# Interface mutations in a minibinder against an Eikenella DUF4303 protein

The target was a DUF4303 domain-containing protein from Eikenella, and the sequence used may represent a single domain of it. The site comprised a partly hydrophobic helical surface bordered by polar and acidic loops.

Target sequence: MIKNILFQAVKDDFLQLAKLAKGREIYGCTLVTGSDFGNVAMKIAVYTKRNREPNWYADEWELDSSDLSSSALSEVDKKIMARLIEKQECLKNDMLPLFVGALKELKNFLGGQEIADAGRICFFVSVIDDDGSVEAQTAQELNSNAIFQAFSSR

Starting minibinder, 70 residues: MRRLKILQEFFKVLKKNSSSAEEGLEALDKFYANNSSGSEDFEYVYKALRDVIRERFPSPLEYIKFLKKA

This is the structural model for those sequences.
């Protein structure tokens, strides 16, 4: 059941963050977790009028689902924490595929919408205080080669 | 690993006080009060664990089974 609520929450919170982007072009979307995979939030990156240079370091992105007054991912985060309590071990093997799947479903959803251009957004999973390998692996899996090459040159 | 490490420290406390959820929660509350550094993760993990124990393990048998996994 966590899968279905995660997929819906990713869509809902993306739409809320996109509203806060106020028409600026979205170029990045990430699900952020810790090395235990025991939490989740979303960040998106937007270009500004003055700066068209992408910043691929999501910890610097301003639009964060944890700042939303009614974030759906905040409810999923509580369920992931409860699973961490129950399992008492790192959740990477269970949760990483779900996070990647949620971003694939978001990408498909956006492909049928005019809200954002999914073909111009770099999607990846971020792991706080880690070596960047999950970020690189998921960026490669989720994006066109052109977008992945731009991400990799960061 | 921050949440998991914090959780493991709380489980050490619970295992020392394993007769019932009521005993465990009392010990957890005291440990939290004495060891809180103002960390948001420490507080969040404490509240989540407290809520899980209150809501999911009202039976002493189920509580003891839960603790043996840790």
């Amino acid at each position: 059941m966590i899968k279905n609520i995660l997929f819906q929450a990713v869509k809902d919170d993306f739409l809320q963050l996109a509203k806060l982007a106020k028409g600026r072009e979205i170029y990045g979307c990430t699900l952020v977790t810790g090395s235990d995979f025991g939490n989740v939030a979303m960040k998106i990156a937007v270009y500004t009028k003055r700066n068209r240079e992408p910043n691929w370091y999501a910890d610097e992105w301003e639009l964060d689902s944890s700042d939303l007054s009614s974030s759906a991912l905040s409810e999923v985060d509580k369920k992931i924490m409860a699973r961490l309590i129950e399992k008492q071990e790192c959740l990477k093997n269970d949760m990483l595929p779900l996070f990647v799947g949620a971003l694939k479903e978001l990408k498909n959803f956006l492909g049928g919408q005019e809200i954002a251009d999914a073909g111009r957004i770099c999607f990846f999973v971020s792991v706080i205080d880690d070596d960047g390998s999950v970020e690189a692996q998921t960026a490669q899996e989720l994006n066109s080669n052109a977008i992945f090459q731009a991400f990799s040159s960061r | 690993m921050r949440r998991l490490k914090i959780l493991q420290e709380f489980f050490k406390v619970l295992k020392k006080n394993s007769s019932s959820a009521e005993e465990g929660l009392e010990a957890l509350d005291k440990f939290y009060a004495n060891n809180s550094s103002g960390s948001e993760d420490f507080e969040y993990v404490y509240k989540a664990l407290r809520d899980v124990i209150r809501e999911r393990f009202p039976s002493p048998l189920e509580y003891i089974k839960f603790l043996k996994k840790a």

All structures and outcomes were computed by prediction, and none was measured in an assay.

In the starting model, binder Arg3 and Leu4 met the loop around target Asp36, while binder helices 1, 3 and 4 covered target Met81, Leu84 and Ile85. Each variant was built on and compared with the working design, meaning the best design up to that point.

## The N-terminus and the hydrophobic face

Engineered together into the starting design, Arg2 to Glu, Leu49 to Phe and Ala70 to Ser preserved predicted binding. Binder residue 2 still only grazed target Asp36, and Phe49 lay against target Ile85 as the leucine had. Binder Ser70 hydrogen-bonded to target Gln88 in place of a backbone bond, while binder Tyr44 lost its packing against target Met81. The mutations were not kept.

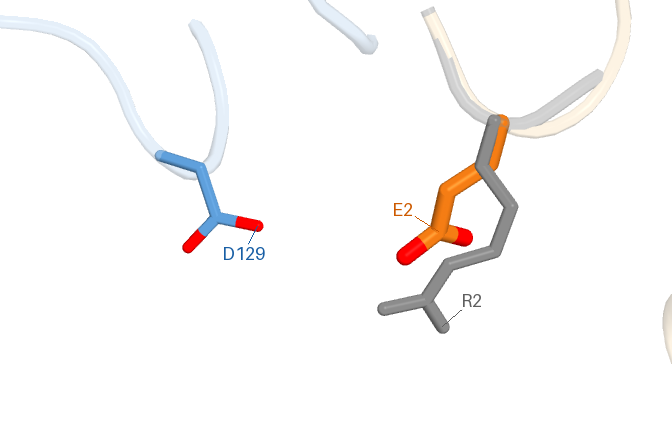
Arg2 to Glu is shown with target Asp129, with the old side chain in gray, the new one in orange and target residues in blue. Throughout, dashed lines are the polar contacts of just the one model drawn; the text follows the consensus of the predictions, so the two can differ.

Carrying Arg3 to Leu, the binder was essentially unchanged in predicted binding. The arginine had formed a salt bridge with target Asp77 and a hydrogen bond to the backbone of target Gly38. Leucine gave up both but kept the backbone bond to target Asp36 and rested against target Asp36, Gly38 and Leu84. New packing may have offset the lost polar contacts. Arg3 was retained.

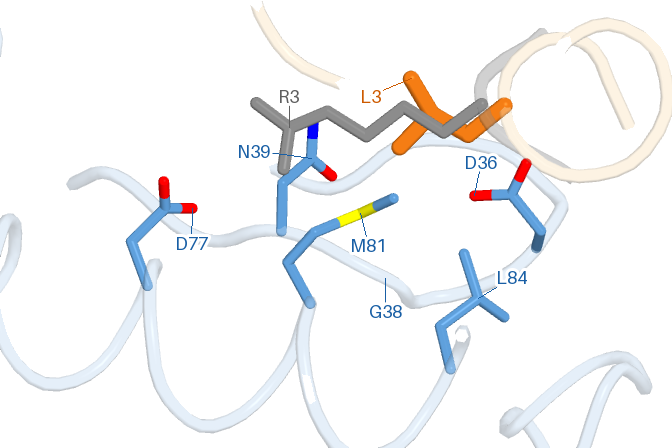
Arg3 to Leu is shown with target Asp36, Gly38, Asn39, Asp77, Met81 and Leu84.

With Leu7 to Met, Phe11 to Leu and Arg56 to Gly swapped in, the design ended up a far weaker predicted binder. Binder Leu7 had covered target Leu84 and Ile85, Phe11 had leaned on target Gln88, and Arg56 had been peripheral. The variant could not be placed reliably on the target, so no contact or single mutation could be blamed.

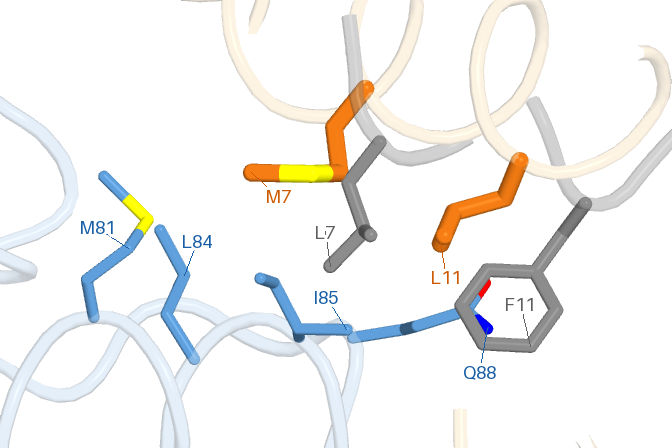
Leu7 to Met and Phe11 to Leu are shown with target Met81, Leu84, Ile85 and Gln88.

The predicted outcome for Arg3 to Asp, Tyr44 to His and Val52 to Ile, relative to the working design, was a loss. Binder His44 and Ile52 reproduced the earlier contacts. Binder Asp3 hydrogen-bonded to target Asn39 but lacked the salt bridge, and both binder termini lost contacts. A carboxylate near target Asp36 and Asp77 was plausibly repelled, although the variant did not isolate this effect.

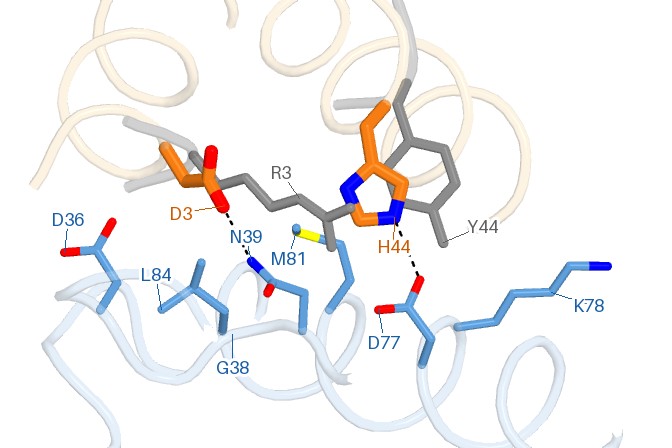
Arg3 to Asp and Tyr44 to His are shown with target residues including Asp36, Asn39, Asp77 and Met81.

Introduced alone into the working design, Leu49 to Met loosened predicted binding. Both side chains touched target Ile85, but binder Val52 lost its contact with target Ala82. The flexible methionine may have supported this hydrophobic patch less well than leucine.

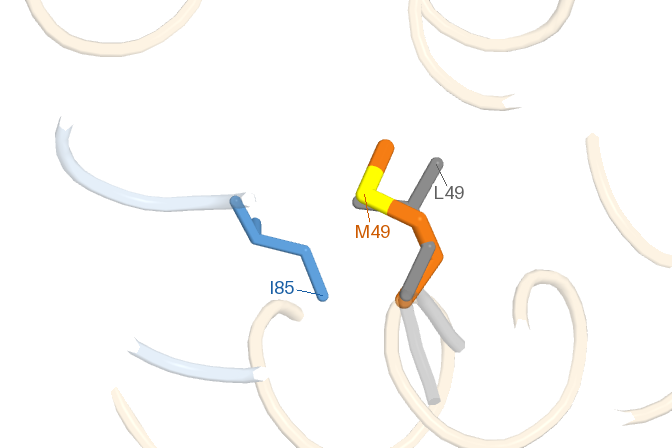
Leu49 to Met is shown with target Ile85.

Bearing Arg3 to Pro, Tyr44 to Thr and Val45 to Phe, the binder was severely impaired in predicted binding. All three original residues had contacted target Met81, and the variant yielded no dependable model of the complex. Proline lacks a backbone amide hydrogen and phenylalanine needs more room than valine, but either explanation remained conjecture.

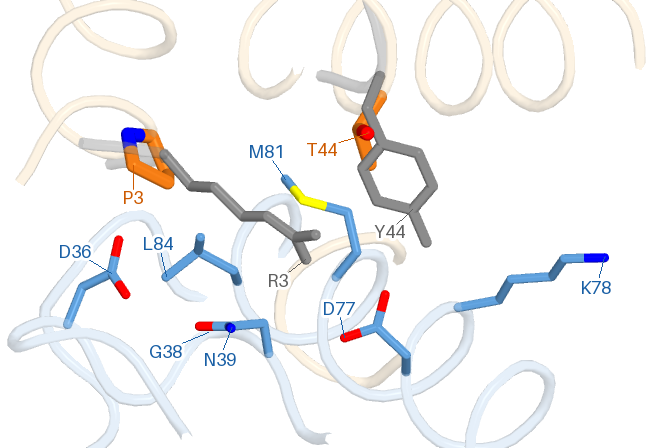
Arg3 to Pro and Tyr44 to Thr are laid onto the working design's pose, near target Asp36, Asn39, Asp77 and Met81.

With only Val52 to Ile swapped in, the variant was predicted to bind much like the working design, and it was not kept. Either side chain met target Ala82 and Ile85. The extra carbon seemed tolerated, which pointed to Asp3, His44 or the combination as the source of the earlier loss involving Ile52.

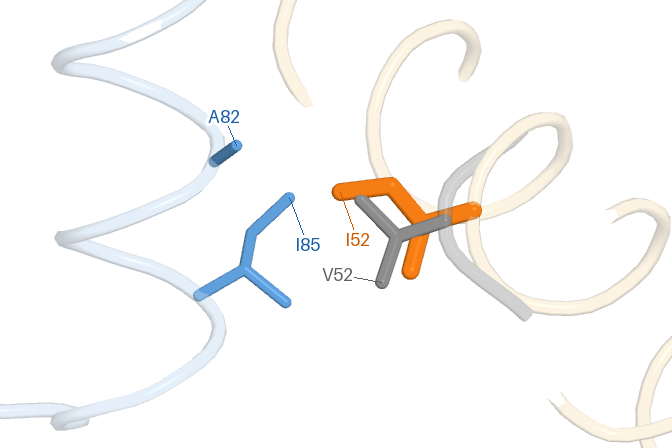
Val52 to Ile is shown with target Ala82 and Ile85.

## The chain ends and the target loops

For Ala70 to Gly, the computed outcome was neutral, and alanine stayed. This terminal binder residue bonded to target Gln88 through its backbone, which glycine could do equally well.

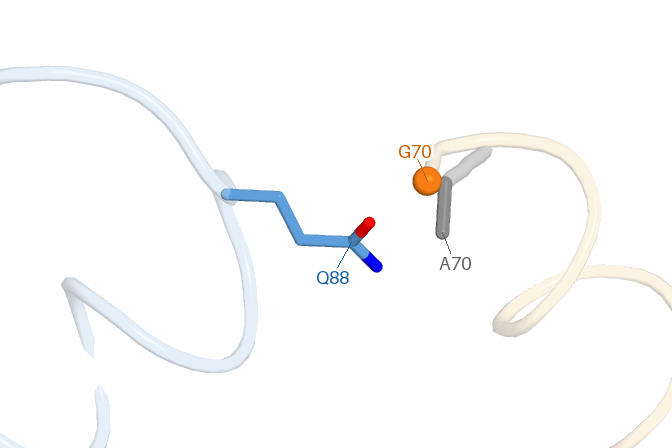
Ala70 to Gly is shown with target Gln88.

Engineered into the working design, Arg2 to Thr tightened predicted binding. The arginine had only brushed target Asp36 and Asp129, whereas threonine settled against Asp36. Binder Leu4 also reached target Cys90, although binder Met1 lost its loop contacts and Val52 left target Ala82. A compact side chain may have seated the start of helix 1 better. Thr2 was carried forward.

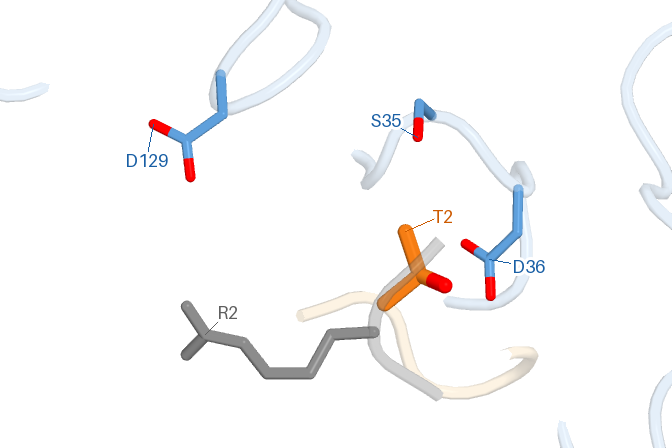
Arg2 to Thr is shown with target Ser35, Asp36 and Asp129.

## Helix 3 and the start of helix 1

Carrying Tyr44 to Thr, the binder was improved in predicted binding over the Thr2 design. The tyrosine had hydrogen-bonded to target Asp77 and lain against target Met81, while threonine scarcely reached Met81. Binder Leu4 also lost its contact with target Cys90, so the contacts did not explain the gain. Thr44 joined Thr2 in the working design.

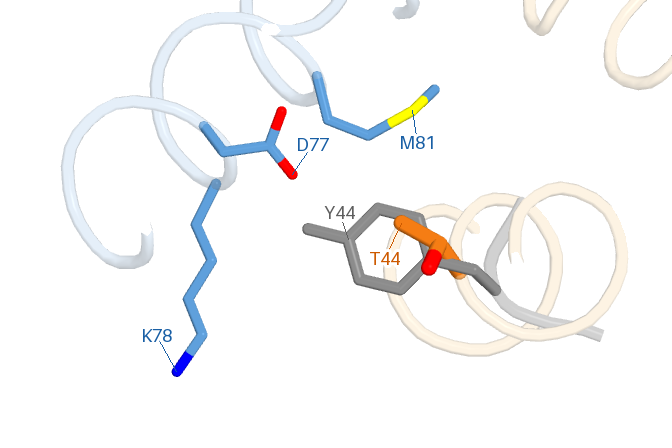
Tyr44 to Thr is shown with target Asp77, Lys78 and Met81.

Swapping in Thr2 to Lys, Thr44 to Tyr and Val52 to Ile gave a far weaker predicted binder. Binder Lys2 made only glancing contact with target Asp36, Tyr44 regained target Asp77 and Met81, and Ile52 added target Ala82. The loss probably reflected removal of both favorable threonines, since Ile52 alone had been neutral in the starting design.

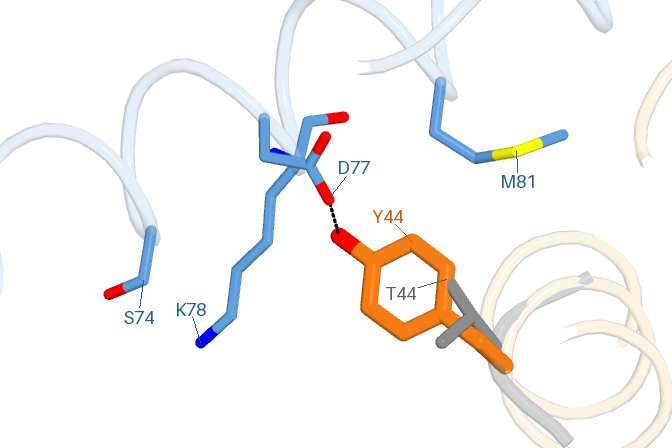
Thr44 to Tyr is shown with target Ser74, Asp77, Lys78 and Met81.

The predicted outcome for Leu4 to Lys was a large loss. The leucine had bonded through its backbone to target Asp36 and nestled among target Asp36, Leu84, Gln88 and Glu89. Lysine held no stable contact, and the binder shifted, with its Thr2 and Arg3 losing their hold on target Asp36. Despite the acidic surroundings, this position appeared to need a hydrophobic anchor.

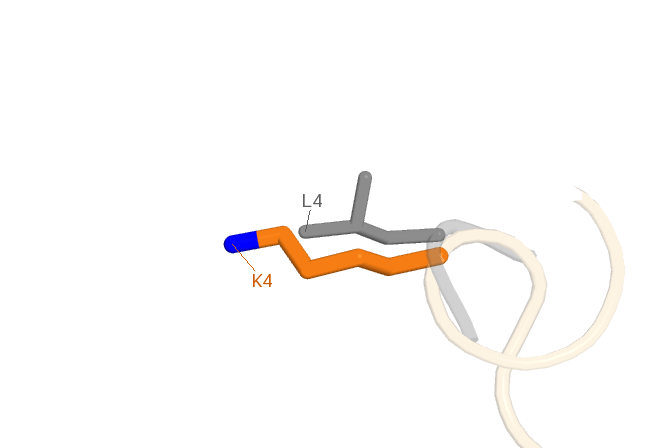
Leu4 to Lys is shown with the old binder laid onto the new pose and no target residue close enough to draw.

Placed in the working design, Ala48 to Asp weakened predicted binding. The alanine had sat at the fringe of target Met81 and Ile85, and aspartate pressed directly against Met81. Partly burying a charge against this nonpolar surface probably cost more than the contact returned.

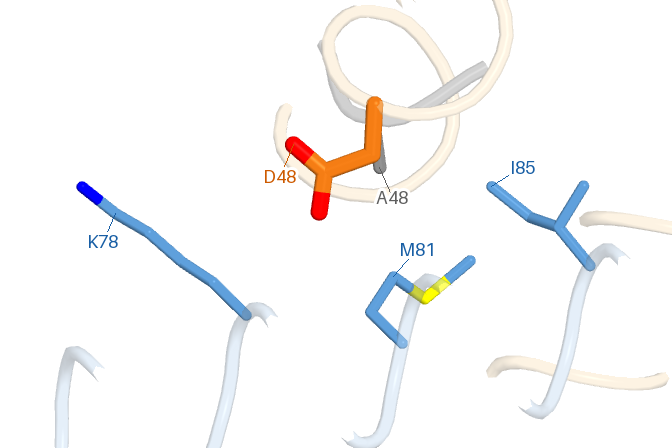
Ala48 to Asp is shown with target Lys78, Met81 and Ile85.

## The termini and the face of helix 1

Carrying Ala70 to Gly, now alongside both threonines, the binder was about unchanged in predicted binding. This time the backbone bond to target Gln88 faded to a marginal contact, suggesting that it contributed little. Alanine was again retained.

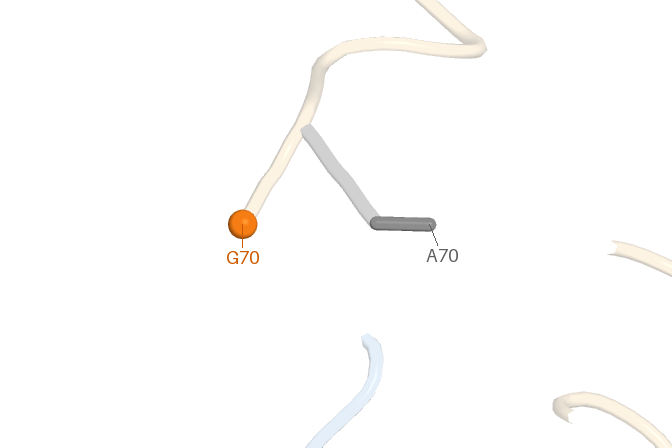
Ala70 to Gly is shown with the old binder laid onto the new pose and no target residue near enough to draw.

With Met1 to Pro, Thr2 to Ile and Gln8 to Arg swapped in, the design was predicted to bind far more weakly. Binder residue 1 had no lasting contact in either form, Ile2 drew back from target Asp36, and Arg8 only skimmed target Gln88. A new salt bridge between binder Arg56 and target Glu86 did not compensate. Losing Thr2 may have contributed, but its share could not be separated.

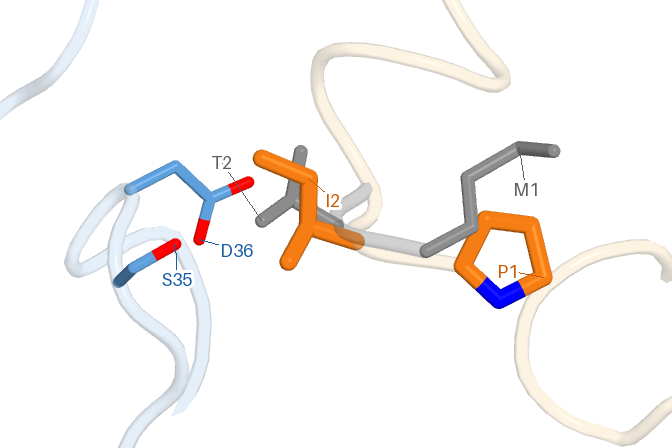
Thr2 to Ile and Met1 to Pro are shown with target Ser35 and Asp36.

The computed outcome for Arg3 to Asp, Phe11 to Ser and Ala48 to Leu was a large loss, and no trustworthy arrangement of the complex emerged. The mutations reversed the charge that had paired with target Asp77, removed the ring beside target Gln88 and added bulk near target Met81. Any of these could have contributed.

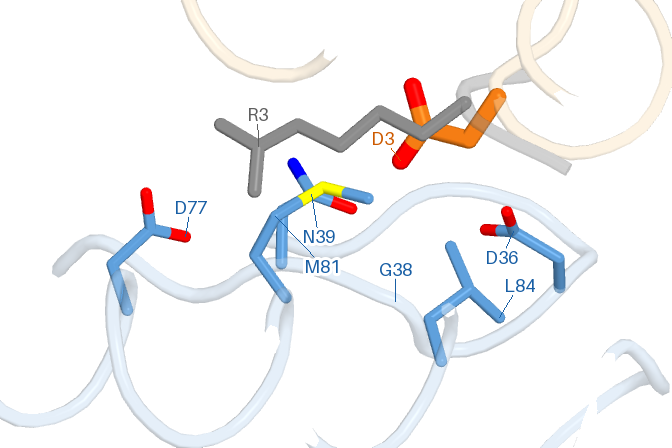
Arg3 to Asp is laid onto the working design's pose, near target Asp36, Gly38, Asn39, Asp77 and Met81.

Engineered into the working design, Leu7 to Phe greatly loosened predicted binding. The leucine had spanned target Leu84 and Ile85, whereas the ring lay on target Ile85 and Gln88, and binder Phe11 lost its own contact with Gln88. The aromatic side chain was probably too bulky for the space that leucine filled.

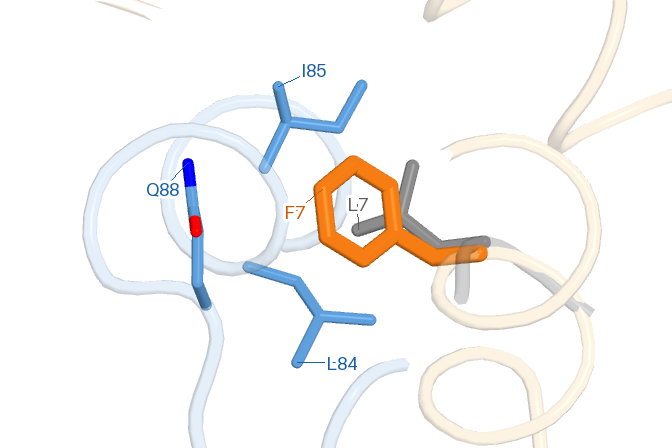
Leu7 to Phe is shown with target Leu84, Ile85 and Gln88.

Carrying Phe11 to Leu, Phe31 to Tyr and Tyr32 to Arg, the binder was improved in predicted binding. Binder Leu11 kept the contact with target Gln88, and binder Leu4 regained target Cys90. Positions 31 and 32, in binder helix 2, had no persistent target contact before or after, so any effect of theirs was presumably indirect. No single mutation could be credited, and all three were kept.

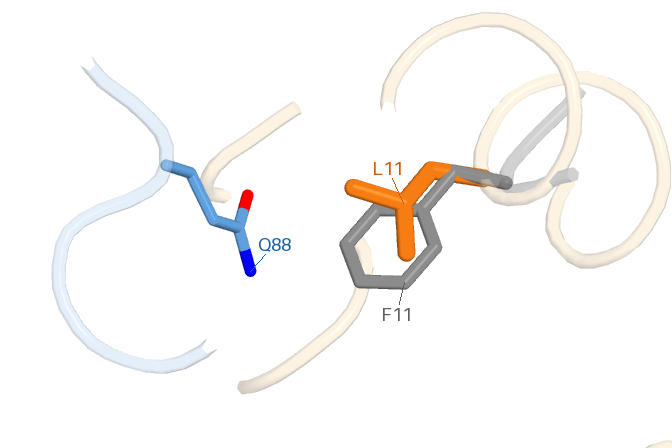
Phe11 to Leu is shown with target Gln88.

## The complete interface

The best design combined Arg2 to Thr, Phe11 to Leu, Phe31 to Tyr, Tyr32 to Arg and Tyr44 to Thr. Its predicted binding was far better than that of the starting design, and its interface was modelled with confidence.

Final sequence: MTRLKILQEFLKVLKKNSSSAEEGLEALDKYRANNSSGSEDFETVYKALRDVIRERFPSPLEYIKFLKKA

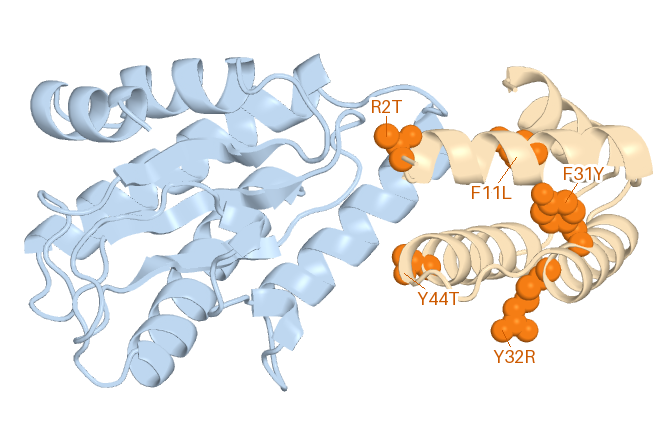
The final complex is shown with the target in pale blue, the binder in pale orange and the side chains that differ from the start as orange spheres.

The predictions favored a binder anchored by two leucines in helix 1, with Leu4 between the target's Asp36 and Gln88 loops and Leu7 on target Leu84 and Ile85. Threonine was preferred at binder position 2, against target Asp36. Position 3 accepted either arginine, paired with target Asp77, or leucine, and position 11 accepted leucine or phenylalanine beside target Gln88.

Along the target helix, the favored design covered Met81 and Ile85 with the binder's nonpolar Val45, Leu49, Val52 and Phe66. Binder Thr44, which lay against target Met81 in the final model, was preferred to tyrosine, while position 70 tolerated the small residues tried. The predictions argued against lysine at binder position 4, phenylalanine at 7, aspartate at 48, methionine at 49 and, less certainly, aspartate at 3. Overall, they favored side chains that fitted the surface closely over additional hydrogen bonds or salt bridges.